Researcher: The target is a DUF2969 domain-containing protein from Ligilactobacillus.

Target sequence: MTNVLKINDGEKLRIDFEQNLAFLISANGKDELGEVNEIDNGLFEYLDYNNGELVQLKAFSRGEVLSKLQKLVHKEE

Starting antibody Fv, numbered sequentially along each chain: VH: QVQLQQPGAEVVKPGASVRLSCKASGYSLKYSYINWVKQRPGQGLEWIGNIHLPSGDTNHNEKFKSKATLTADTSSSTAYMQLSSLTSDDSAVYYCARSTTKSRFLPYWGQGTTLTVSS VL: DVQMTQSPASLSVSVGETVTITCRASENINNELAWYQQKQGKSPQLLVYAASKLRAGVPSRFSGSGSGTQYSLKINSLQSEDFGSYYCQHYKNLPLTFGSGTKLEIK

No binding has been measured; all structures and outcomes here are computed predictions.

What do heavy S28R and light Y49R do together?

Modeller: Predicted binding is much weaker, with no reliable pose. In the template, heavy Ser28 hydrogen-bonds to target Glu32, while light Tyr49 lies against target Glu53 and Leu54 and hydrogen-bonds to both. Arginine could complement the glutamates, but may fit these sites poorly.

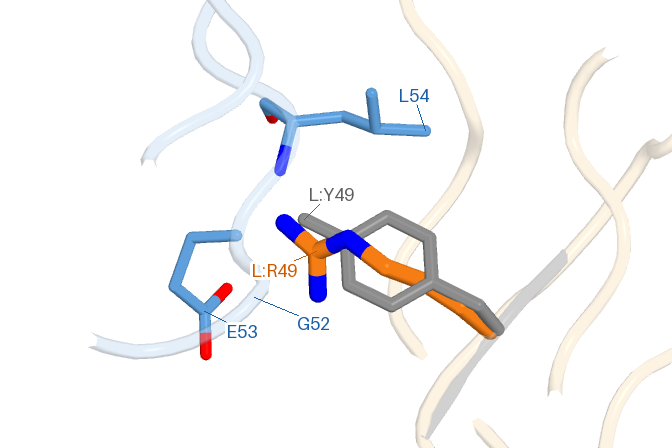
Light Y49R, overlaid on the template pose by target Glu53 and Leu54, with the old side chain gray, the new orange and target residues blue. Here and below, any dashes link polar atoms that lie close in one sampled model; the text follows the consensus of the predictions, so the two can differ.

Researcher: What about heavy S32N with P107K?

Modeller: The calculation strongly disfavors them and cannot place the antibody with confidence. Heavy Ser32 has no stable target contact and Pro107 only grazes target Leu54, so lost contacts explain little. Removing proline might loosen CDR-H3.

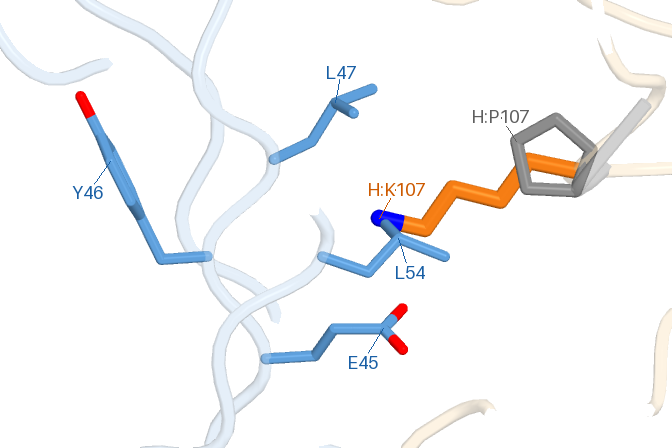
Heavy P107K, overlaid on the template pose near target Glu45, Leu47 and Leu54.

Researcher: And heavy S28F, F105L and Y108I with light Y49F?

Modeller: This design comes out far behind in the prediction, its pose uncertain. It removes the hydroxyls of heavy Ser28, heavy Tyr108 and light Tyr49, which hydrogen-bond to target Glu32, Asn37 and Glu53 respectively. Heavy Phe105 also loses its ring against target Leu54. Any of these could matter.

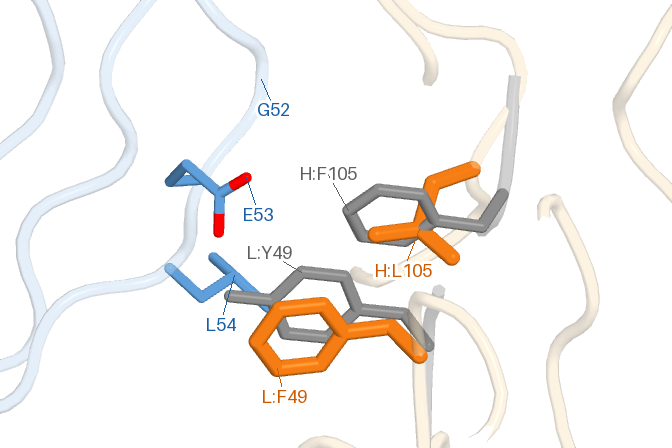
Light Y49F and heavy F105L, overlaid on the template pose by target Glu53 and Leu54.

Researcher: How do heavy S28T, K30E, F105L and Y108F fare?

Modeller: They are predicted to bind far more weakly, with no dependable pose. Heavy Lys30 rests against target Glu32, so a glutamate there may be repelled. The Phe105 ring and Tyr108 hydroxyl also go, leaving the cause unresolved.

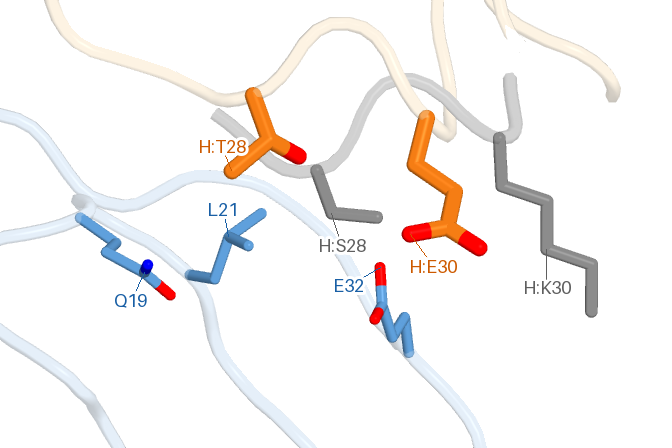
Heavy S28T and K30E near target Gln19, Leu21 and Glu32.

Researcher: What does heavy K30R do alone?

Modeller: Predicted binding is essentially unchanged. Lysine lies against target Glu32, whereas arginine only brushes it. Both are positive, which may make them interchangeable here.

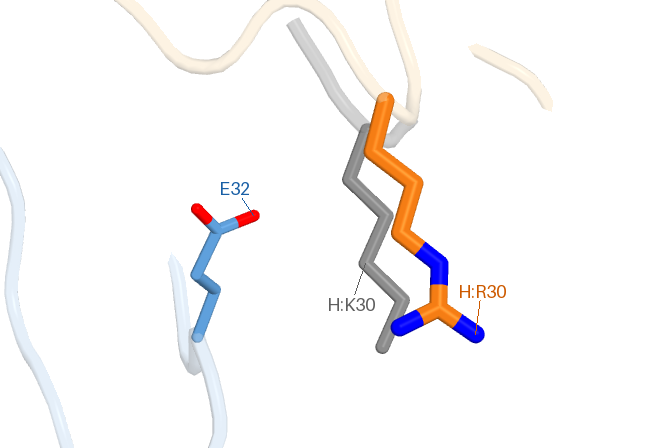
Heavy K30R beside target Glu32.

Researcher: Take heavy S28T, Y31L and S103T with light Y49G.

Modeller: That comes out about level in the prediction, so the template stays. The pose shifts: heavy Thr28 meets target Gln19, and heavy Leu31 sits on target Leu21 instead of Tyr49. Heavy Thr103 loses serine's hydrogen bond to target Gly52, and light Gly49 makes no lasting contact. New contacts, including heavy Phe105 on target Leu47 and heavy Val2 with the target Glu38 backbone, may compensate.

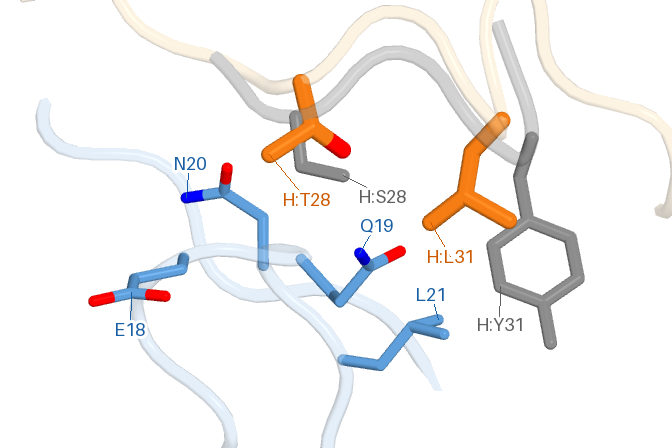
Heavy S28T and Y31L near target Gln19 and Leu21, with the old binder overlaid on the new pose.

Researcher: What about heavy Y27E with Y108F?

Modeller: Predicted binding is sharply reduced, and no pose is convincing. Heavy Tyr27 contacts target Glu35, so the replacement may bring like charges together. Heavy Phe108 also lacks the hydroxyl that reaches target Asn37.

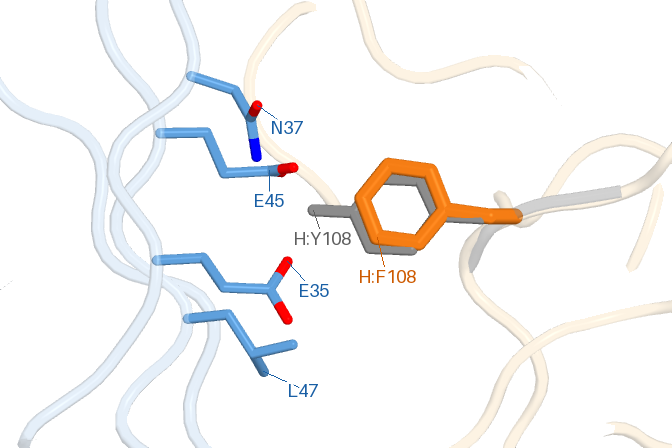
Heavy Y108F, overlaid on the template pose near target Glu35 and Asn37.

Researcher: And heavy T100I?

Modeller: It is predicted to bind more tightly and becomes the template. In CDR-H3, threonine contacts target Tyr49; isoleucine keeps that contact and also reaches target Leu47. A larger, nonpolar side chain probably covers this hydrophobic patch better.

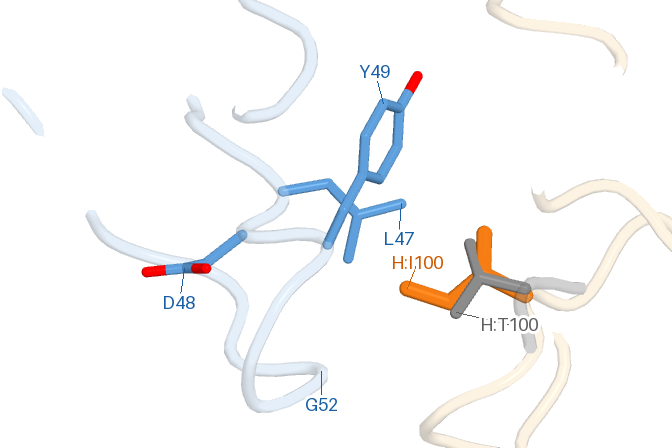
Heavy T100I beside target Leu47 and Tyr49.

Researcher: How about heavy R98V with light A56Y?

Modeller: The pair falls far behind in the prediction, without a trustworthy pose. Valine cannot form heavy Arg98's salt bridge to target Glu35, and tyrosine may crowd the spot where light Ala56 meets target Gln56. Either could be responsible.

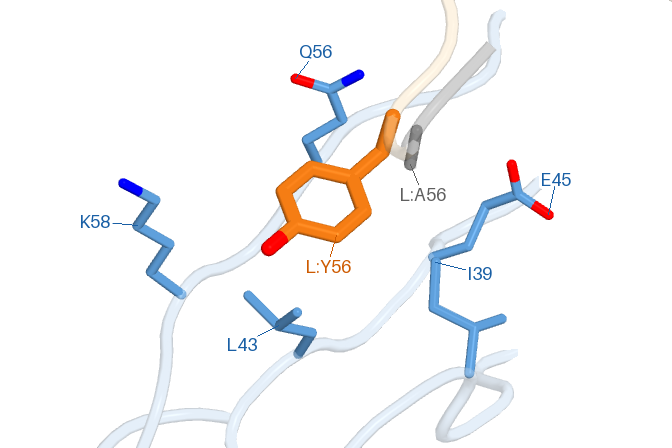
Light A56Y near target Glu45 and Gln56.

Researcher: What follows from heavy Y27M, S103Y and P107S with light Y49F?

Modeller: Predicted binding is much weaker, and the pose is unresolved. Heavy Tyr27 and Pro107 make only glancing contacts in this template. Heavy Ser103 sits against target Gly52, where tyrosine may be too bulky, and light Phe49 lacks the hydroxyl for target Glu53.

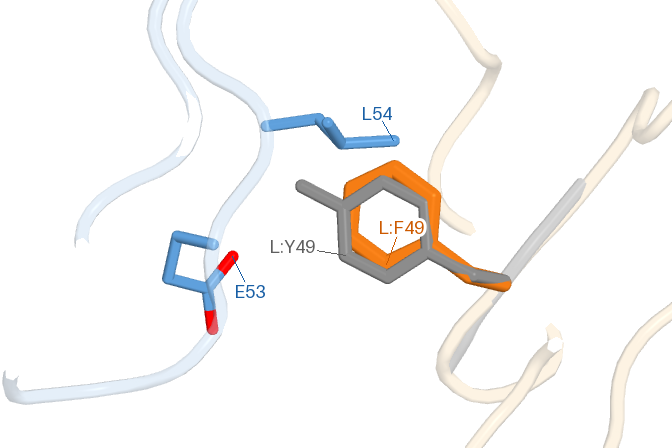
Light Y49F, overlaid on the template pose by target Glu53 and Leu54.

Researcher: And heavy G26R with Y27G?

Modeller: The calculation favors this design, making it the template. Both original CDR-H1 residues only skim the target. Now heavy Arg26 hydrogen-bonds to target Asn20 and the Glu18 backbone, while heavy Gly27 pairs backbone to backbone with target Gln19. Heavy Gln3 and Tyr108 gain hydrogen bonds to target Asn37 and Glu35 respectively. Losing the ring may let the loop settle closer, though neither replacement can be credited alone.

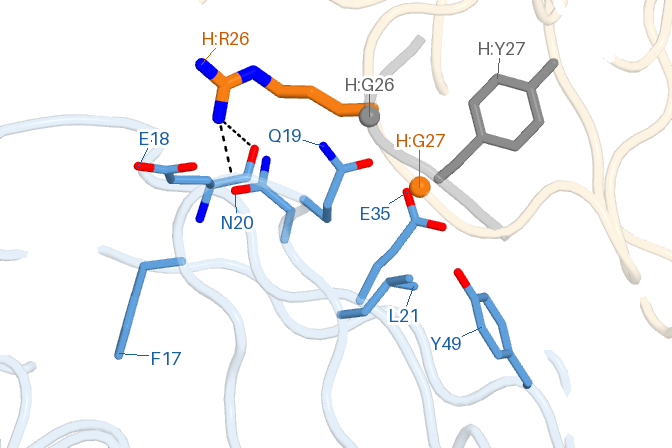
Heavy G26R and Y27G near target Glu18, Gln19 and Asn20.

Researcher: What about heavy Y31H, P54V, F105Y and Y108N?

Modeller: Predicted binding is improved, and all four enter the template. Heavy His31 keeps the contact with target Tyr49 and adds Glu32. Heavy Tyr105 still covers target Leu54, and its added hydroxyl allows a hydrogen bond to the target Gly52 backbone. Heavy Val54, like the proline, has no stable target contact. Heavy Asn108 gives up tyrosine's hydrogen bonds to target Glu35 and Asn37, so those are evidently dispensable here. Heavy Gln3 also releases target Asn37, while the heavy Gln1 backbone bonds to target Asn20 and Asn37. The individual contributions cannot be separated.

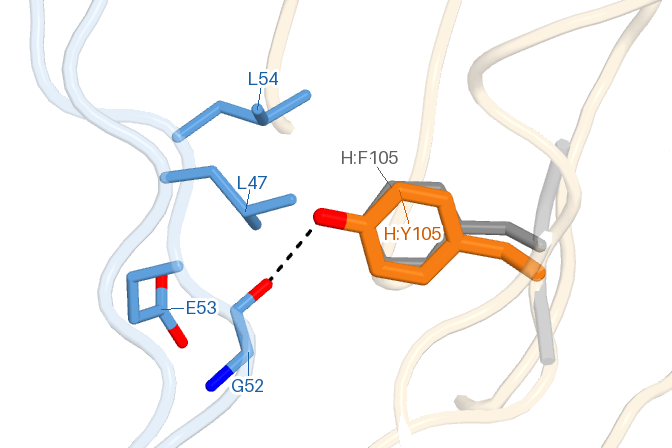
Heavy F105Y beside target Gly52 and Leu54.

Researcher: How does heavy K30R do on this template?

Modeller: It makes no real difference to predicted binding. Arginine again touches target Glu32 more lightly than lysine, which stays.

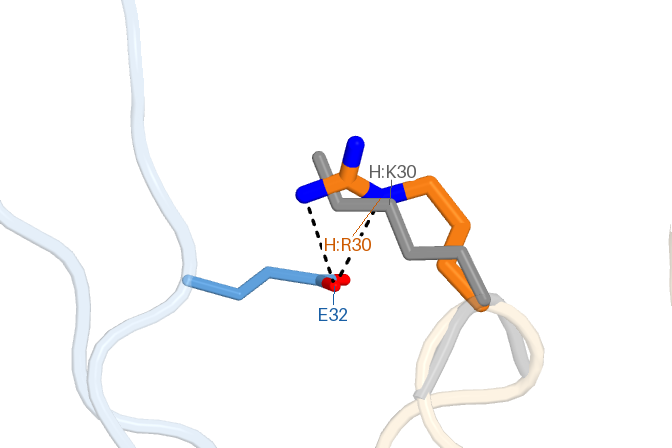
Heavy K30R next to target Glu32.

Researcher: And heavy R26K?

Modeller: Predicted binding is about the same, and the template keeps arginine. Heavy Arg26 hydrogen-bonds to the target Glu18 backbone and leans on Gln19, while lysine only grazes that loop. That hydrogen bond therefore seems to contribute little.

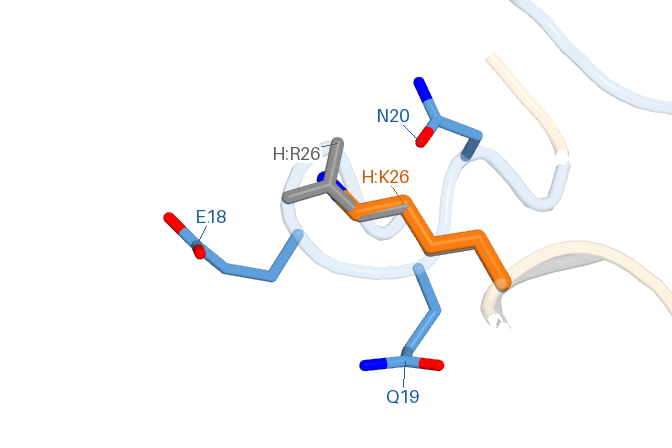
Heavy R26K near target Glu18, Gln19 and Asn20.

Researcher: What if heavy R26K comes with S103W?

Modeller: That design is predicted to bind more weakly. Neither new side chain holds a target contact, whereas heavy Arg26 engages target Glu18 and Ser103 brushes target Gly52. Heavy Lys102 leaves target Asn50, although heavy Arg104 gains a hydrogen bond to the target Asn51 backbone. Since R26K alone is neutral, the bulky tryptophan is the likelier cause, perhaps by rearranging CDR-H3.

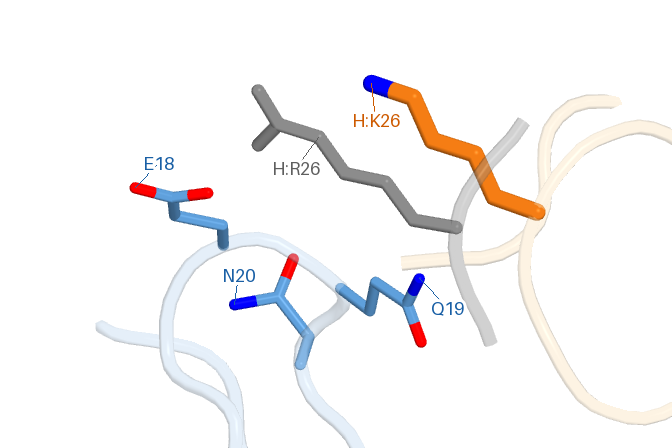
Heavy R26K by target Glu18, Gln19 and Asn20.

Researcher: What about heavy H31I with Y105R?

Modeller: The calculation strongly disfavors them and finds no credible pose. Both remove rings: heavy His31 against target Glu32 and Tyr49, and heavy Tyr105 against target Leu54. Charged arginine may be a poor cover for that leucine.

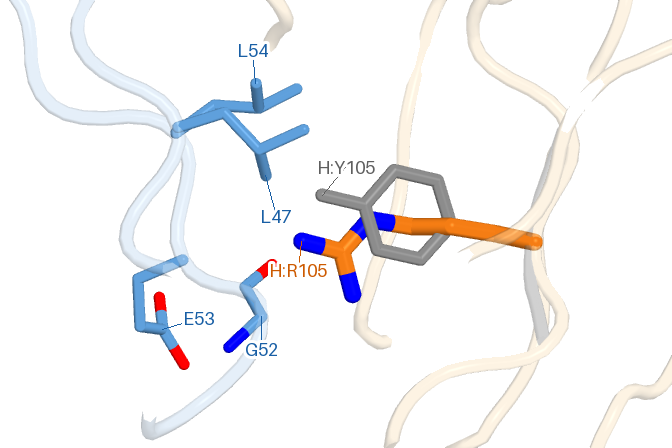
Heavy Y105R, overlaid on the template pose near target Gly52 and Leu54.

Researcher: Which design is best overall?

Modeller: The one carrying heavy G26R, Y27G, Y31H, P54V, T100I, F105Y and Y108N, with the light chain unchanged. Its predicted binding is far stronger than the starting antibody's, and its modelled interface is confident.

Its sequence is: VH: QVQLQQPGAEVVKPGASVRLSCKASRGSLKHSYINWVKQRPGQGLEWIGNIHLVSGDTNHNEKFKSKATLTADTSSSTAYMQLSSLTSDDSAVYYCARSITKSRYLPNWGQGTTLTVSS VL: DVQMTQSPASLSVSVGETVTITCRASENINNELAWYQQKQGKSPQLLVYAASKLRAGVPSRFSGSGSGTQYSLKINSLQSEDFGSYYCQHYKNLPLTFGSGTKLEIK

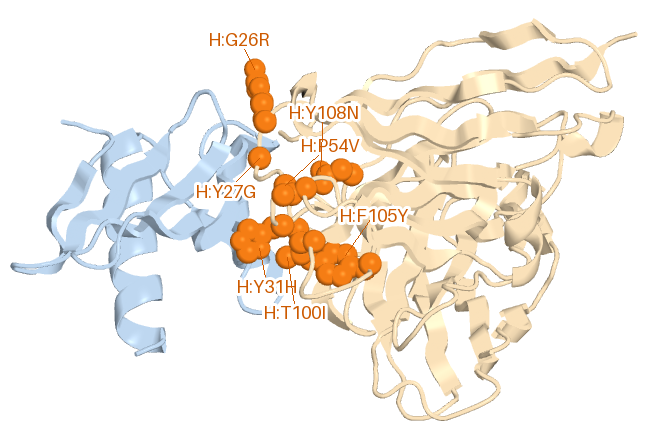
The final complex, with the target pale blue, the binder pale orange and side chains that differ from the start as orange spheres.

Researcher: So what does this target want from a binder?

Modeller: The predictions favor nonpolar cover for target Leu47, Tyr49 and Leu54, supplied by heavy Ile100, the clearest single gain, and the rings of heavy His31 and Tyr105. Around that, they favor positive or hydrogen-bonding partners for the target's glutamates: heavy Arg98 for Glu35, light Arg55 for Glu45, light Lys53 and Tyr49 for Glu53, and heavy Ser28 for Glu32. Heavy positions 26 and 30 accept lysine or arginine, with Gly27 bringing the backbone against target Gln19.

The calculations argue against acidic residues at heavy 27 or 30, bulky ones at heavy 28 or 103, and removing heavy Arg98, Pro107 or the ring at 105. Light Tyr49 is given up without predicted cost only in a shifted pose. These cautions all come from combined replacements, so each remains tentative.